Mutating a minibinder against a DUF2857 domain-containing protein

The binder covered a mostly helical surface on a DUF2857 domain-containing protein from Gammaproteobacteria. This surface ran from an acidic patch, along a helix bearing methionine and arginine, to a cluster of hydrophobic side chains. The 64-residue binder met it with two helices and the loop between them.

Target sequence: MNYQTEFALHTLMYVSRMAAEGDFDTPHQLGLRNDQIEKILALSTQEIHEMAMTTKARYMRILFDADALDTAMMVCGRRIRQRELIIQLLTAGASLPVMRTLFGLTSADTASYRKYLNLPKADGRPFIPSEAEQVKIWELWKATDQEPIGIAERLLHVHRETQIKISAIWPLIQTWFASDLDGRC

Starting binder sequence: SVIDFSKLSKEQLQALKHFLKHFINEILNSGDFSPKSDRKLQEAVDMLADLRAFMRRVAAEENQ

Structure prediction before any mutation:
């Protein structure tokens, strides 16, 4: 049985069940008229199978809404990118406050990610970068002001160039640019 | 959504669709994953889905 006939069988059985439960709206959205829905409801399972085989199910077309699919693919891509950034920030030493601010993660969510990644708990002792390191952090941060990237990606850029943990970078950025960050977080 | 699509012309519906797609794309390209950004995205995505469904129904009625 080809997939067109298989889809028709499953769809007709679904329509029959929906109609039996009093839901004519969903079958109507599939393009069926009320009289057609009633006829399908009256079919036995064997008769529905025969309907699925009739004319190789050419009475049913499966079409994607191409425009809506493009939107869904972009939204899905955002979720994939978000997961990538969460992993990268935690690996780079991001603290719970960073993860909560940037992604709304709970402490349970963050702990789950750390366990999955086999990461140690965050060091409770604050690390303050040297004056030279702070100048470099400031310069790297300012260099990305005009780029079309978010706070998470900017933090990762600074981390990669300095090897300084995100937990040490973020408080400096907050102190230096508090008013700029309020509109974003 | 509280917008009554039935009060909009075909031109206005198309403009709203274009605006929503642009707004969603701006959020997706912002690199902002905060809860506030997520809420804006979800609201826009839901409204666009409702708008697409409405426009399909109107198109189907005109073709009968």

Nothing was measured: the structures were predicted, and each change in binding reflects how a structure prediction model scored the interface. Each mutant was made from the running best and compared with it. Below, residues numbered up to 64 belong to the binder, and higher numbers to the target.

The first mutant changed Leu41 to His and Leu48 to Phe in the second helix, where Leu41 lay against target Arg78 and Leu48 grazed Thr71. It was far inferior by the score, and the model could not place it reliably. Histidine may have suited the arginine's aliphatic stem poorly, or phenylalanine may have been too bulky.

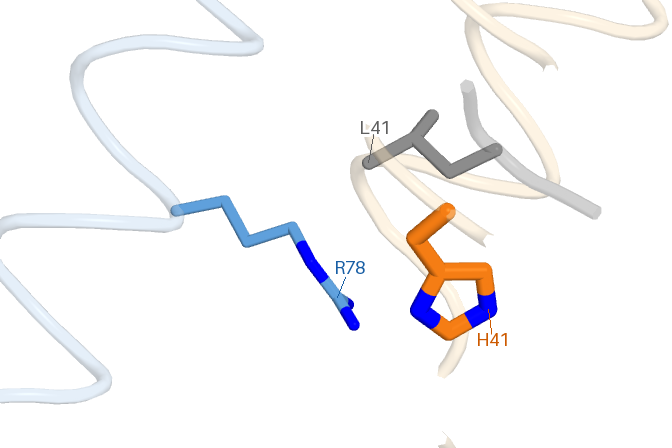
Leu41 to His near target Arg78, with the mutant laid onto the earlier pose, the old side chain gray, the new one orange and target residues blue. In every panel, a dashed line is a polar contact in that particular model; some don't hold up in repeat predictions, and the text doesn't count them.

Next came Asn25 to Ala and Arg56 to His. Asn25 had brushed target Met74, and Arg56 had formed a salt bridge with Asp65. The score was essentially unchanged. Ala25 made no lasting contact, while His56 hydrogen-bonded to Asp65, suggesting that a hydrogen bond could stand in for the charge pair.

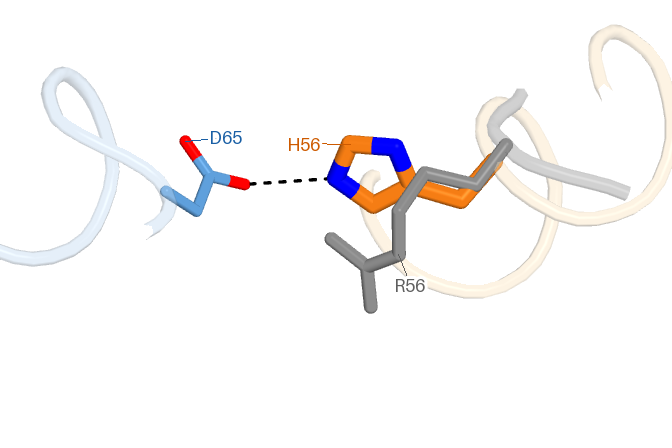
Arg56 to His, beside target Asp65.

Lys17 to Ser was paired with Gly31 to Gln. The lysine had a salt bridge to target Asp67, and the loop glycine sat at the fringe of Gly150 and Ile151. By the score, this mutant was greatly inferior. Ser17 lost steady contact, Gln31 only skimmed Pro148 to Gly150 and Glu153, and Arg52 lost its hydrogen bonds and its packing on Ala68. The missing charge or a less flexible loop could have been responsible.

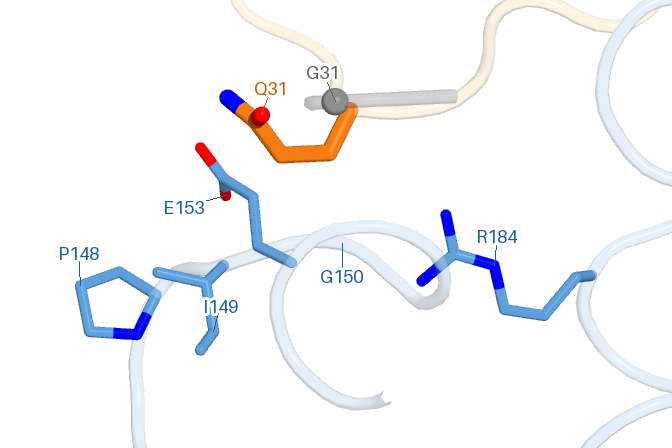
Gly31 to Gln, near target Pro148, Ile149, Gly150 and Glu153.

Another mutant combined Phe33 to Ile with Leu41 to Gln. Phe33 had nestled among target Arg78, Arg81, Gln82, Leu85 and Phe103, with Leu41 also resting on Arg78. The result was far inferior, with no dependable binding pose. Both mutations plausibly removed nonpolar cover from around Arg78.

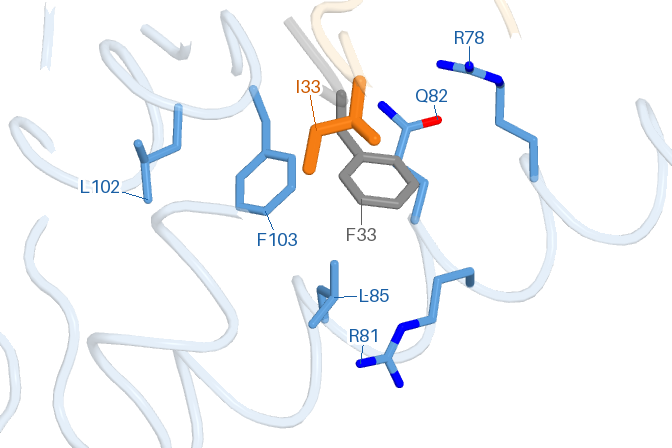
Phe33 to Ile, among target Arg78, Arg81, Gln82, Leu85 and Phe103.

Phe33 to Asn altered the same pocket residue, alongside Lys21 to Arg, which replaced a lysine packed and charge-paired with target Asp67. The score rated this mutant far inferior, and its placement was uncertain. Since arginine preserved the charge, the likelier cause was a small polar amide replacing the ring, although the two were not separated.

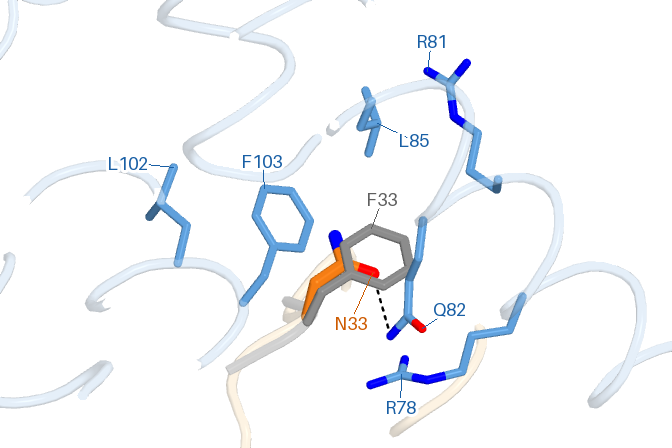
Phe33 to Asn, with target Arg78, Leu85, Phe103 and their neighbors.

Ser34 to Glu was then tried with Arg52 to Lys. Ser34 had a backbone hydrogen bond to target Leu102. Arg52 lay on Asp67 and Ala68, with a salt bridge to Asp67 and hydrogen bonds to its backbone and to Thr71. The mutant proved inferior by the score. Glu34 kept the backbone bond and Leu28 gained contact with Val75, but Lys52 turned to Asp65 and Lys17 lost its salt bridge. Leaving Asp67 and Ala68 less covered may have been costly.

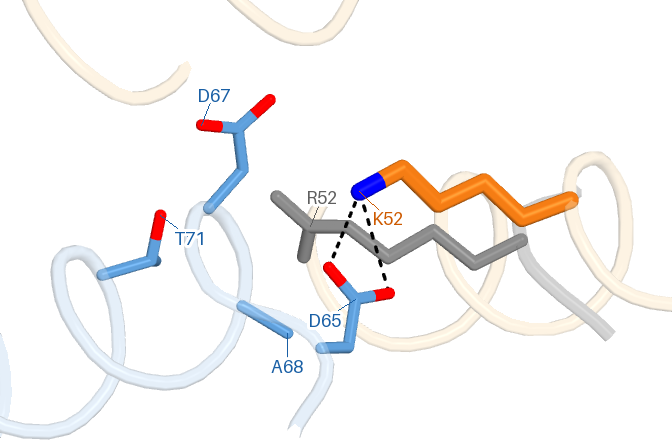
Arg52 to Lys, near target Asp65, Asp67, Ala68 and Thr71.

In the loop, Phe33 to Tyr and Ser34 to Leu changed the pocket ring and the residue bonded to target Leu102. This pair scored as inferior. Tyr33 retained the ring's contacts, whereas Leu34 traded the backbone bond for packing on Leu102 and Arg184. Lys17's salt bridge and Arg52's hydrogen bonds also vanished, perhaps because an altered loop shifted the whole binder.

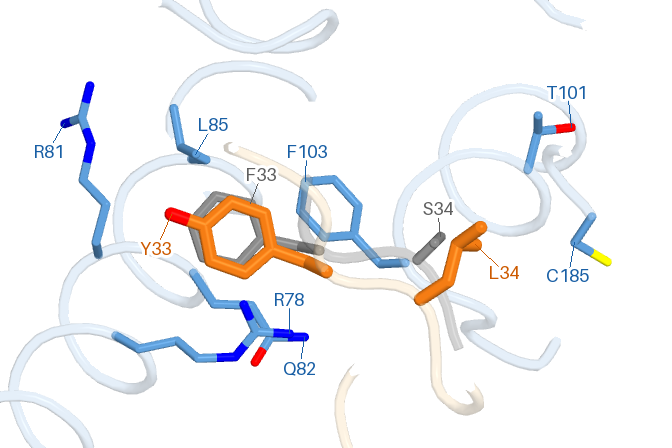
Phe33 to Tyr and Ser34 to Leu, near target Arg78, Leu85, Thr101 and Phe103.

Asp38 to Lys reversed a charge that had paired with target Arg78, while Leu48 to Val shortened a side chain lightly touching Thr71. The mutant was inferior by a wide margin. Lys38 only grazed Gln82, Val48 had no stable contact, and the same Lys17 and Arg52 bonds were lost. Repulsion between lysine and Arg78 probably contributed.

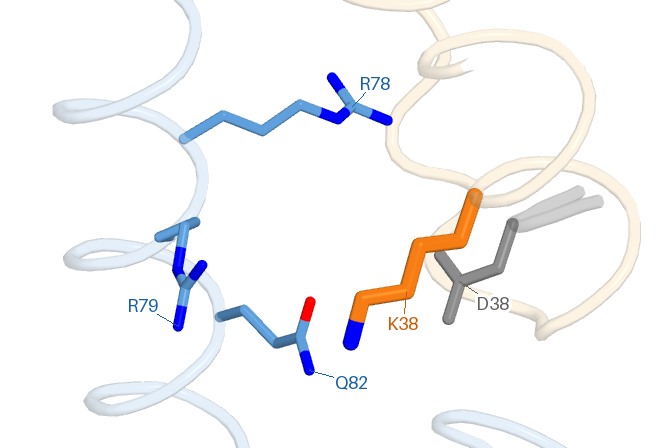
Asp38 to Lys, near target Arg78, Arg79 and Gln82.

Gly31 to Thr and Arg56 to Tyr replaced the glycine near target Gly150 and Ile151 and the salt-bridge partner of Asp65. The score judged the combination far inferior, and no trustworthy pose emerged. Both Gly31 substitutions had now accompanied large losses, hinting that the loop needed glycine's flexibility, though the bulky Tyr56 could also have interfered.

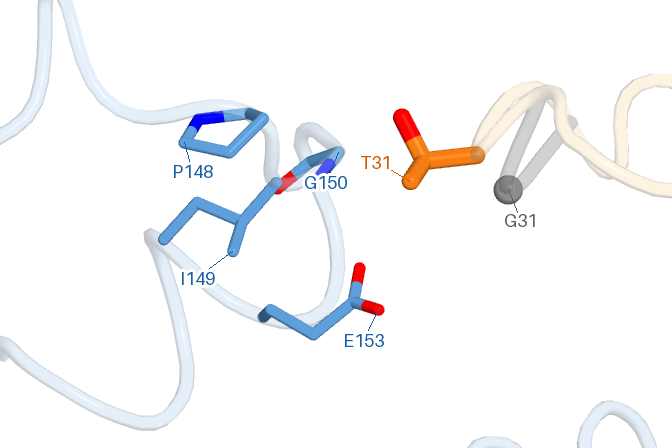
Gly31 to Thr, near target Pro148, Ile149, Gly150 and Glu153.

Leu28 to Val, at a residue lying on target Met74 and Arg78, was combined with Arg52 to Ile, at the arginine bonded to Asp67 and Thr71. This mutant was superior by the score and became the running best. Val28 kept both contacts, and Ile52 packed on Asp67 and Ala68 without polar bonds. New packing joined Lys17 to Asp67, Asn25 to Met74 and Val45 to Thr71. The smaller side chains may have let the helices settle closer, though neither could be credited alone.

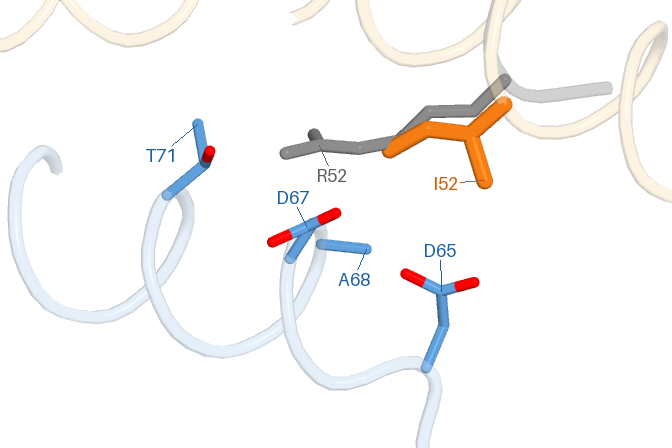
Arg52 to Ile, near target Asp65, Asp67, Ala68 and Thr71.

With Val28 and Ile52 carried forward, Ile27 to Tyr and Asp32 to Tyr followed. Ile27 had only glanced off target Arg78, while Asp32 had a backbone hydrogen bond to it. The mutant was much inferior by the score and could not be positioned with confidence. Two large rings may have crowded the loop and the arginine.

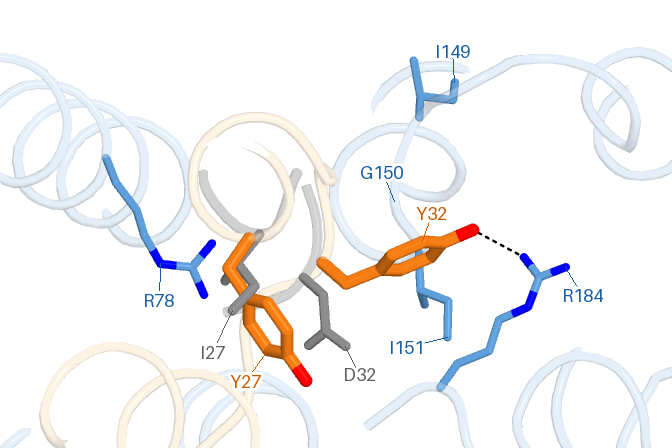
Asp32 to Tyr and Ile27 to Tyr, near target Arg78, Ile149, Ile151 and Arg184.

Asp38 to Asn neutralized the partner of target Arg78, and Ile52 to Leu reshaped the side chain on Asp67 and Ala68. The score rated this mutant about level with the running best. Asn38 hydrogen-bonded to Arg78 and Leu52 kept the packing, so both appeared to be adequate substitutes. Neither was retained.

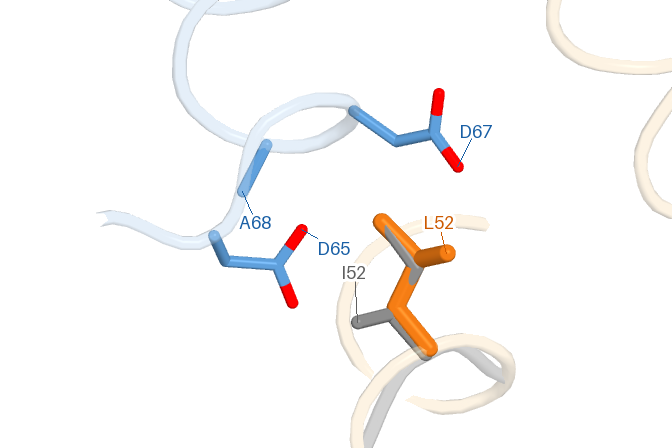
Ile52 to Leu, near target Asp65, Asp67 and Ala68.

Val28 to Ala trimmed the residue on target Met74 and Arg78, while Ile52 to Phe enlarged the one on Asp67 and Ala68. By the score, the outcome was inferior. Ala28 reached only Met74, and Phe52 kept its contacts. Ile27 gained a backbone hydrogen bond to Arg78, but the packing of Lys17 and Val45 disappeared. Alanine may have left a gap, or the ring may have propped the helices away.

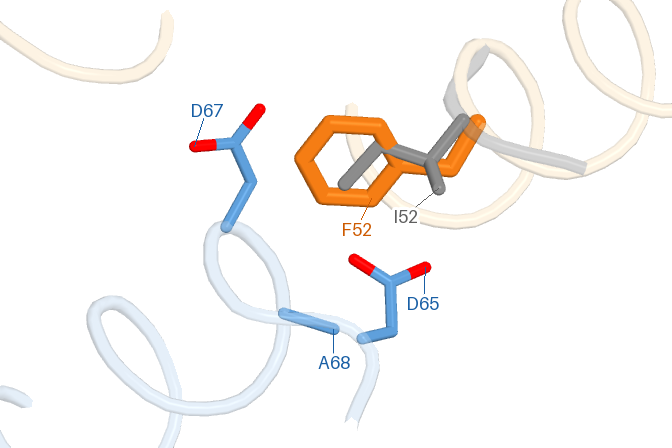
Ile52 to Phe, near target Asp65, Asp67 and Ala68.

Lys21 to Gln removed a charge paired with target Asp67, and Phe33 to Tyr added a hydroxyl to the pocket ring. The score showed little difference. Gln21 merely brushed Asp67, Tyr33 kept the pocket contacts except Arg81, and Val45 left Thr71. The Lys21 salt bridge thus seemed dispensable here, perhaps because Lys17 still paired with Asp67.

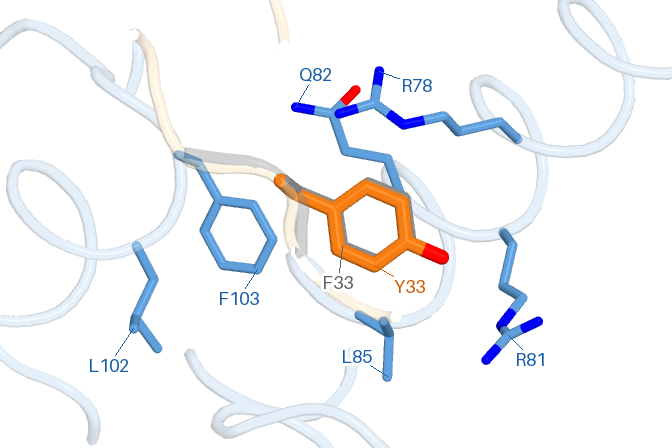
Phe33 to Tyr, among target Arg78, Arg81, Gln82, Leu85 and Phe103.

Phe33 to Tyr was also combined with Arg56 to His, altering the pocket ring and the salt bridge to target Asp65. The score ranked this mutant superior, and it replaced the running best. Tyr33 lay against Arg78, Gln82, Leu85 and Phe103, and His56 hydrogen-bonded to Asp65. Ile52 gained packing on Asp65, while Val45 lost Thr71. A snugger fit at Asp65 may have helped, but both mutations had appeared in neutral mutants, and the contacts did not fully explain the gain.

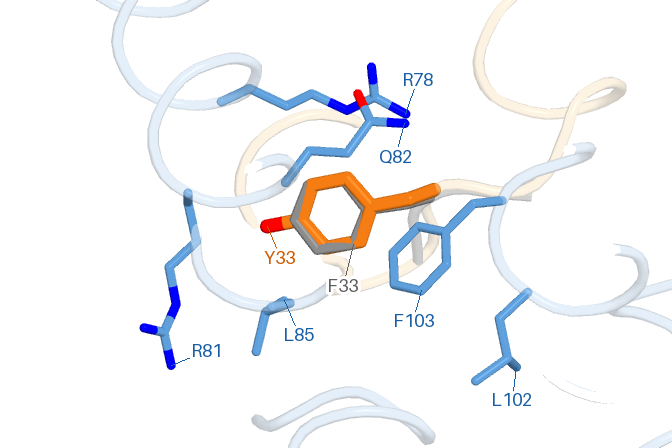
Phe33 to Tyr, with target Arg78, Gln82, Leu85, Phe103 and their neighbors.

The best design overall carried Val28, Tyr33, Ile52 and His56. It was superior to the start by the score, and its interface was predicted with confidence.

Final binder sequence: SVIDFSKLSKEQLQALKHFLKHFINEIVNSGDYSPKSDRKLQEAVDMLADLIAFMHRVAAEENQ

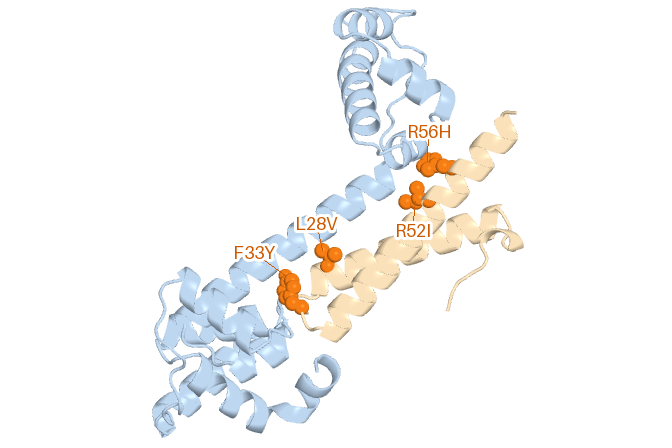
The final complex, with the target pale blue, the binder pale orange and the side chains differing from the start as orange spheres.

Although every mutation was tested in a pair, the predictions favored a consistent arrangement. At its center, binder position 33 held an aromatic ring, Phe or Tyr, against target Arg78, Gln82, Leu85 and Phe103. Arg78 was further enclosed by aliphatic residues at 28 and 41, the backbone of 32, and Asp or Asn at 38, while Ser34 bonded to the backbone of Leu102. At the acidic end, the predictions favored Ile or Leu at 52 over target Asp67 and Ala68, Lys17 beside Asp67, and His or Arg at 56 for Asp65. They argued against a nonaromatic residue at 33, a positive charge at 38, polar residues at 41, replacing Gly31 or Ser34, and placing tyrosines at both 27 and 32.